# Mutating a nanobody against Psychrosphaera acylphosphatase

The target, acylphosphatase from Psychrosphaera: MKTYKYIVTGKVQGVWFRKNTKQIATQLGMTGYANNLVTGQVKVMATGTDEQHKELKAFLHVGSENAEVQTVDTEEMPQTSFEDFTTG

The starting nanobody, numbered sequentially along its chain: QVQLVETGGGLVQAGGSLRLSCAASGSISSLRGMGWFRQAPGKEREFVATITSVANITYYADSVKGRFTISRDNGKNMVYLQMHSLKPEDTAIYYCAAGTSFISRKPSEYKYWGQGTQVTVSS

Predicted structure:
């Protein structure tokens, strides 16, 4: 189990990106959150297996139907426990 | 190794409806997205709609939004394209496609393809 921070840049707020991220992460069995940043980016913190992170990263590069993802910046974080996957 | 078989094509008048089905068999547990592309005579194969196998997230070409609905069976082995308000420009061979990575609008990212089913929309 590892925790990664994903900073998603692009047209990613107001396009259901966080909702779809939560749906994907929950179905994969991951915990964490997807939160809008004041910069217009979305911050995703997720805890899961290497395989789950591979799948989540692939989704984040695609995004929701109306999203336009430019970059996904990835950073490994100290392992953190979350109870579920939330949005904010 | 995945095999895809399309059914449901045919001739329909403009304004009509059709439902396409795609049955997947083989090593389907590795699939992450399935969808539909179409090819009209003299044109390149173009994206129509796709759906993820995780969370059933859908993606549509602008030309079909509001008219076509993609869905799949809970068992992950059937994908459907419900087409309404069909236009002559929807005439094409419709291909089912499947891939092992999350969804792309590009045909080159799909590993598996069906043989296609003809949809003809008369005016």

None of these binders has been made or tested, so every structure and binding effect here is a prediction.

## Step 1

Q: How do A to P at position 55, Y to E at position 59 and I to P at position 103 rate together as changes to the binder?

A: Very harmful to predicted binding. In the starting design, binder A55 rests against target Q23 and I24, and binder I103 grazes target V62. Binder Y59 lies across target V62, S64 and E65 and hydrogen bonds to the G63 backbone. The variant has no reliable docked position. Prolines may distort the loops, and the glutamate may repel target E65, but these effects cannot be separated. The starting design remains the current lead.

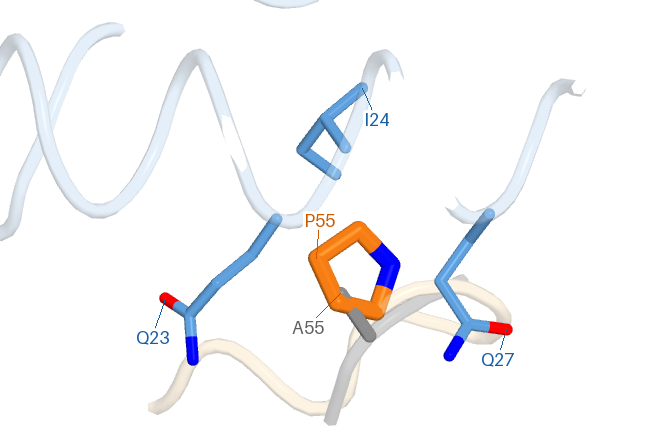
A to P at position 55, overlaid on the earlier pose, with the old side chain gray, the new one orange and target Q23, I24 and Q27 blue. These views use one predicted model apiece and draw its polar contacts as dashes; some don't hold up in repeat predictions, and the text doesn't count them.

## Step 2

Q: Suppose S to T at position 53 is introduced into the binder. What happens to binding?

A: It is predicted to improve. Neither residue at this CDR2 position keeps steady contact with the target, so contacts do not explain the gain. Threonine's branched side chain might steady the loop beside binder V54 and A55. T53 joins the current lead.

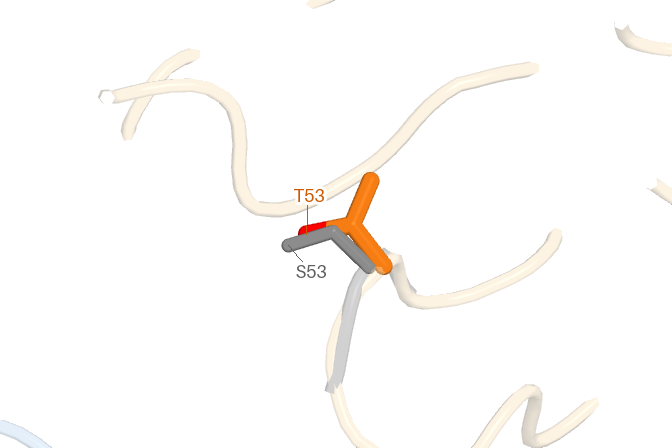
S to T at position 53, with no target residue near enough to draw.

## Step 3

Q: Is binding enhanced by I to E at binder position 103?

A: Yes, predicted binding is enhanced. Binder I103, in CDR3, only brushes target V62, and E103 makes no lasting contact. A charged side chain may suit this peripheral spot better than a hydrophobic one with little to pack against. E103 is carried forward.

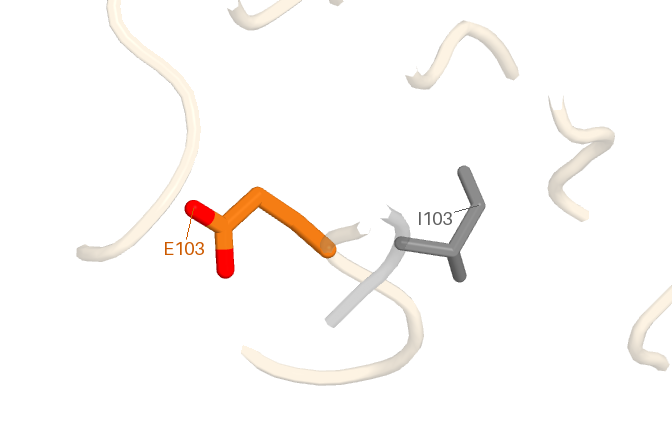
I to E at position 103, with no target residue within drawing range.

## Step 4

Q: In the model, does F to V at binder position 102 tighten or loosen the complex?

A: It loosens the modelled complex greatly. Binder F102 reaches from CDR3 to target I24, E55, A58 and F59, all in helices. With valine, the binder cannot be placed with confidence. Valine is also hydrophobic, but probably too short to cover the patch that the ring spans. The current lead keeps F102.

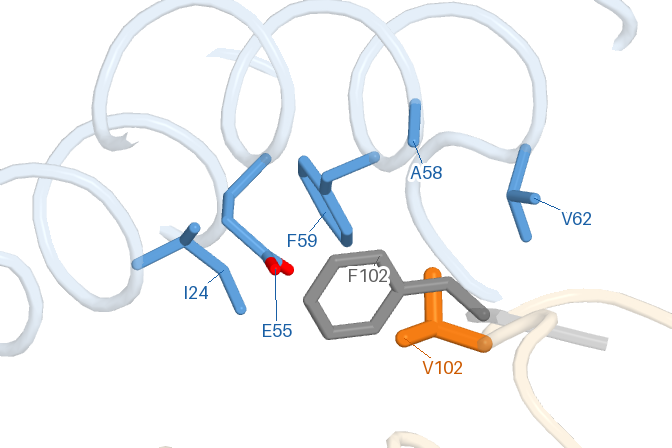
F to V at position 102, overlaid on the earlier pose, with target I24, E55, A58, F59 and V62.

## Step 5

Q: What should we expect from V to F at binder position 54?

A: Expect much weaker binding. Binder V54, in CDR2, nestles against target I24, Q27 and L28, whereas the variant finds no convincing fit. This helical surface seems to accommodate a branched aliphatic group but may lack room for an aromatic ring. The mutation is dropped.

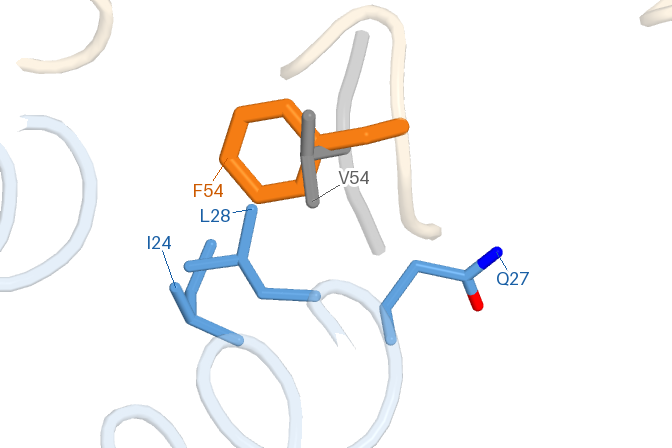
V to F at position 54, overlaid on the earlier pose, with target I24, Q27 and L28.

## Step 6

Q: How does a binder combining R to S at position 32, Y to F at position 59 and S to N at position 104 rate?

A: Far worse in predicted binding. Binder R32, in CDR1, forms a salt bridge with target E55 that serine cannot make. Phenylalanine lacks the hydroxyl that binder Y59 offers the target G63 backbone, while binder S104 only skims target V62. No dependable complex emerges. Losing either polar link could be responsible, and none of the mutations is kept.

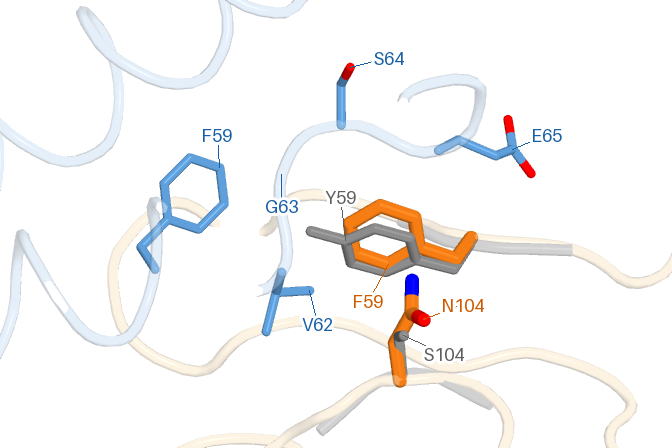
Y to F at position 59 and S to N at position 104, overlaid on the earlier pose, with target F59 and V62 through E65.

## Step 7

Q: Suppose the binder carries I to S at position 57. What happens to binding?

A: It is predicted to weaken sharply. Binder I57, in CDR2, sits against target N20, Q23 and I24, and the serine variant has no clear binding mode. A small polar side chain probably leaves the hydrophobic target I24 poorly covered. I57 stays.

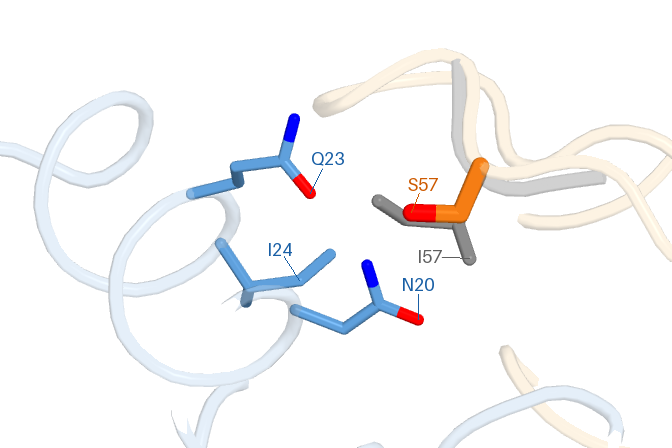
I to S at position 57, overlaid on the earlier pose, with target N20, Q23 and I24.

## Step 8

Q: Does A to G at binder position 55 enhance binding?

A: No, predicted binding is diminished. Binder A55 packs against target Q23 and I24, and G55 trades that packing for a backbone hydrogen bond to target Q23. The bond apparently does not make up for the missing methyl group, and glycine may also leave CDR2 more flexible. The current lead retains A55.

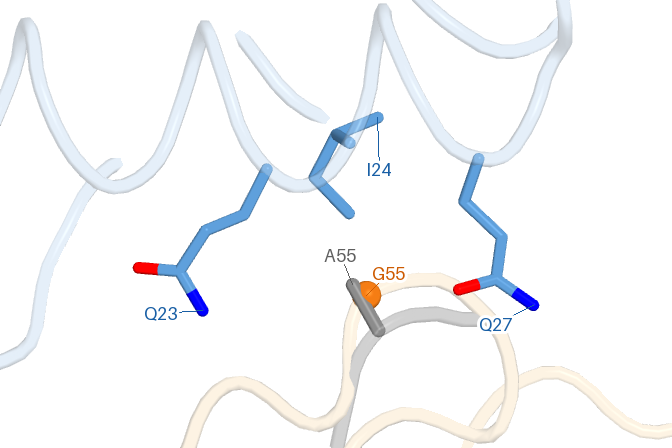
A to G at position 55, with target Q23, I24 and Q27.

## Step 9

Q: Does Y to D at binder position 59 tighten or loosen the modelled complex?

A: It loosens the modelled complex severely. Binder Y59 covers target V62, S64 and E65 and bonds to the G63 backbone, but with aspartate the docking becomes uncertain. Aspartate has neither the ring nor the reach, and its negative charge is probably unwelcome near target E65. Y59 stays.

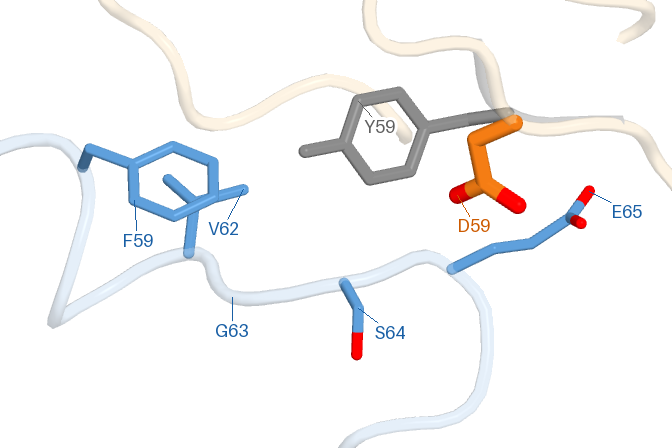
Y to D at position 59, overlaid on the earlier pose, with target F59 and V62 through E65.

## Step 10

Q: What should we expect of a binder with R to S at position 32, V to P at position 54 and Y to M at position 59?

A: Expect far weaker binding. Serine cannot keep the salt bridge to target E55, and methionine cannot copy tyrosine's hydrogen bond to target G63. Proline may reshape CDR2 where it meets target I24, Q27 and L28. The variant has no trustworthy placement, and any of these mutations could contribute. The current lead is unchanged.

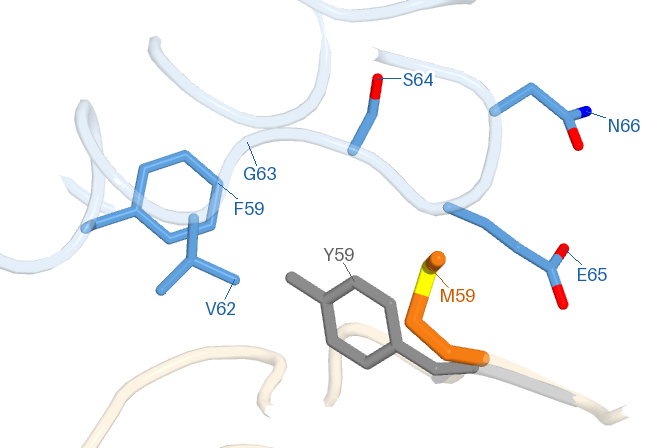
Y to M at position 59, overlaid on the earlier pose, with target F59 and V62 through N66.

## Step 11

Q: How do R to P at position 32, T to N at position 58 and Y to F at position 59 rate as a joint change to the binder?

A: Highly harmful, the prediction says. Binder T58 barely reaches target E65, so the likelier costs are the charge that pairs with target E55 and the hydroxyl that bonds to target G63. The model settles on no firm arrangement. As in step 6, both groups go at once, leaving the hydroxyl's own value unknown. All three mutations are discarded.

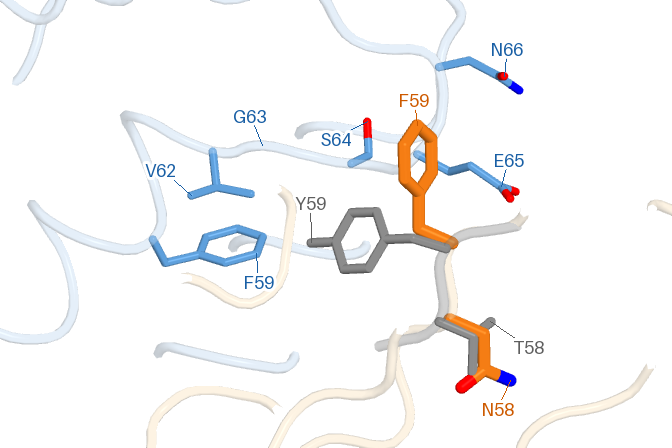
Y to F at position 59 and T to N at position 58, overlaid on the earlier pose, with target F59 and V62 through N66.

## Step 12

Q: Suppose the binder takes V to I at position 54, N to D at position 56 and S to A at position 104. What happens to binding?

A: It is predicted to strengthen. Binder I54 meets target I24, Q27 and L28, just as valine does. Binder position 56 has no steady contact before or after, and A104 gives up serine's faint touch on target V62. Isoleucine may fill its site more fully without phenylalanine's bulk, though no single mutation can take the credit. All three enter the current lead.

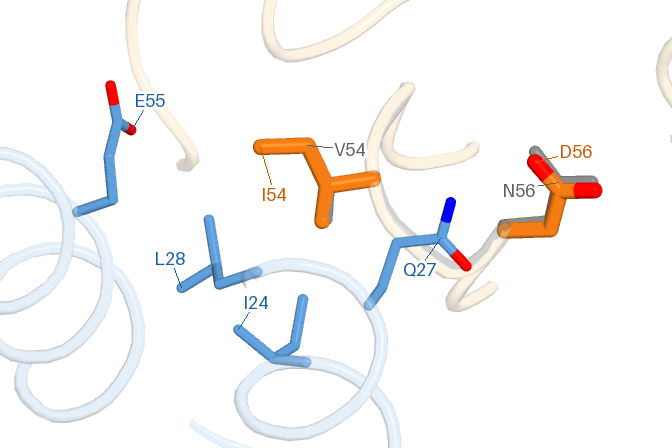
V to I at position 54 and N to D at position 56, with target I24, Q27, L28 and E55.

## Step 13

Q: Is binding enhanced in a binder with R to F at position 32, I to V at position 57 and E to Q at position 103?

A: No, computed binding is greatly diminished. Phenylalanine cannot form the salt bridge with target E55, and valine offers less surface to target N20, Q23 and I24. Binder E103, which grazes target V62 in the current lead, loses its charge. With no credible docking for the variant, the blame cannot be divided. The mutations are set aside.

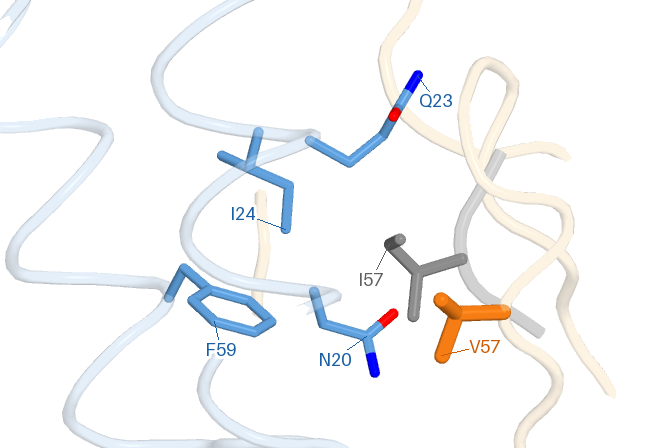
I to V at position 57, with target N20, Q23, I24 and F59.

## Step 14

Q: Do the binder mutations A to N at position 55, T to L at position 58 and F to V at position 102 tighten or loosen the complex?

A: They loosen the modelled complex greatly. In the current lead, binder A55 meets target Q23 and I24, binder T58 skims target E65, and binder F102 presses on target A58 and F59. The variant's position is unresolved. Step 4 suggests that losing the ring could be enough, though the other mutations may add to the damage. None is carried forward.

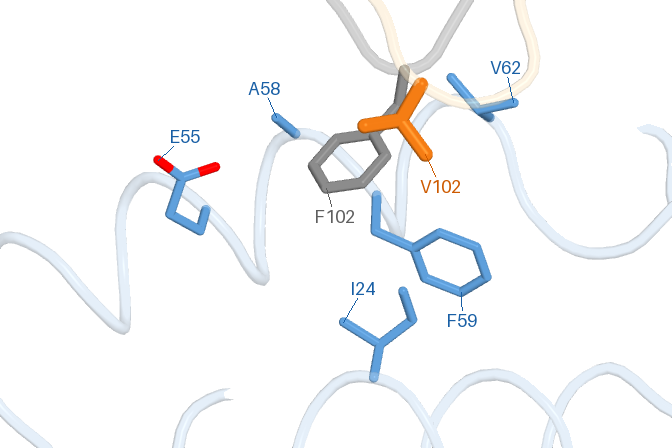
F to V at position 102, overlaid on the earlier pose, with target I24, E55, A58, F59 and V62.

## Step 15

Q: What should we expect from A to P at binder position 104?

A: Expect stronger binding. Binder A104 has no consistent contact, whereas P104 packs against target V62. Proline's ring offers nonpolar surface to that valine, and its restricted backbone may help hold CDR3 in a suitable shape. P104 joins the current lead.

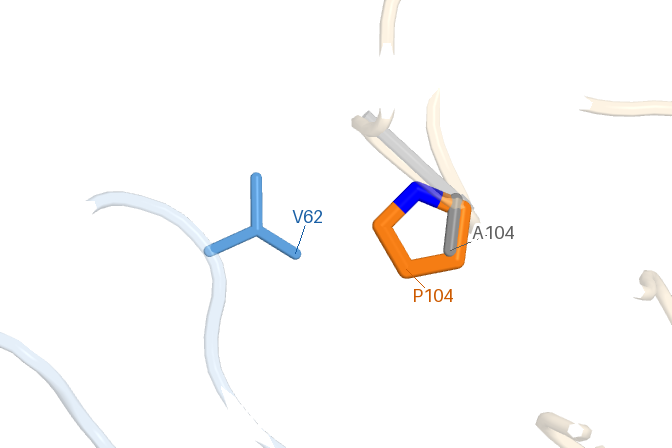
A to P at position 104, with target V62.

## Step 16

Q: How does R to K at position 32 rate as a change to the binder?

A: Harmful to predicted binding. Binder K32 still lies against target E55 and forms the salt bridge, so the contacts do not explain the loss. Arginine's broad, flat guanidinium group may pair with the carboxylate better than lysine's amine does. R32 stays.

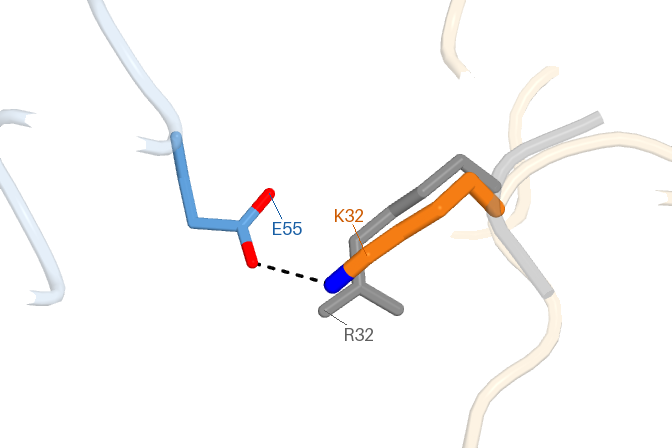
R to K at position 32, with target E55.

## What the target wants from a binder

The best design overall: QVQLVETGGGLVQAGGSLRLSCAASGSISSLRGMGWFRQAPGKEREFVATITTIADITYYADSVKGRFTISRDNGKNMVYLQMHSLKPEDTAIYYCAAGTSFEPRKPSEYKYWGQGTQVTVSS

It carries T53, I54, D56, E103 and P104. Its interface is modelled with confidence, and its predicted binding is far better than the starting nanobody's.

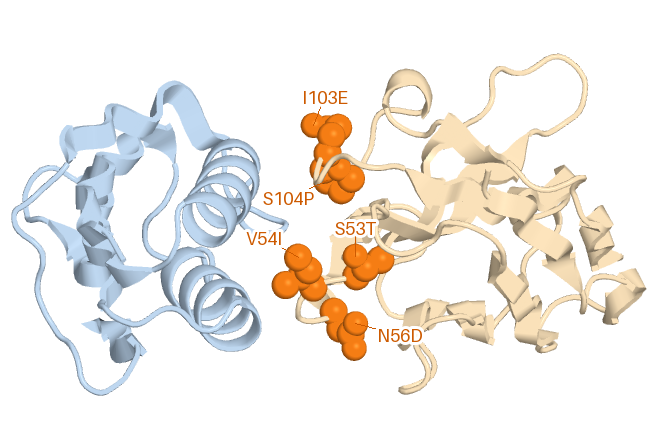
The whole final complex, with the target pale blue, the binder pale orange and side chains that differ from the start as orange spheres.

Along the target helix from N20 to L28, the predictions favor closely sized nonpolar side chains in the binder's CDR2: isoleucine or valine at 54, alanine at 55 and isoleucine at 57. In CDR3, they favor the aromatic F102 against target A58, F59 and V62, with binder P104 adding packing on that valine.

For polar contacts, they favor binder R32 opposite target E55, even over lysine, and binder Y59 along the target loop from G63 to E65. In the final model, the backbone of binder Y60 also hydrogen bonds to target E65, whose own backbone bonds to binder R105. Binder T53 and E103 are preferred despite making no steady contact.

The predictions argue against an aromatic ring at binder position 54, glycine at 55, a small polar residue at 57, an acid at 59 and a short side chain at 102. Every variant that replaces binder R32 or Y59 fares worse, though most carry other mutations too. The predicted gains come from keeping these anchors and making modest changes around them.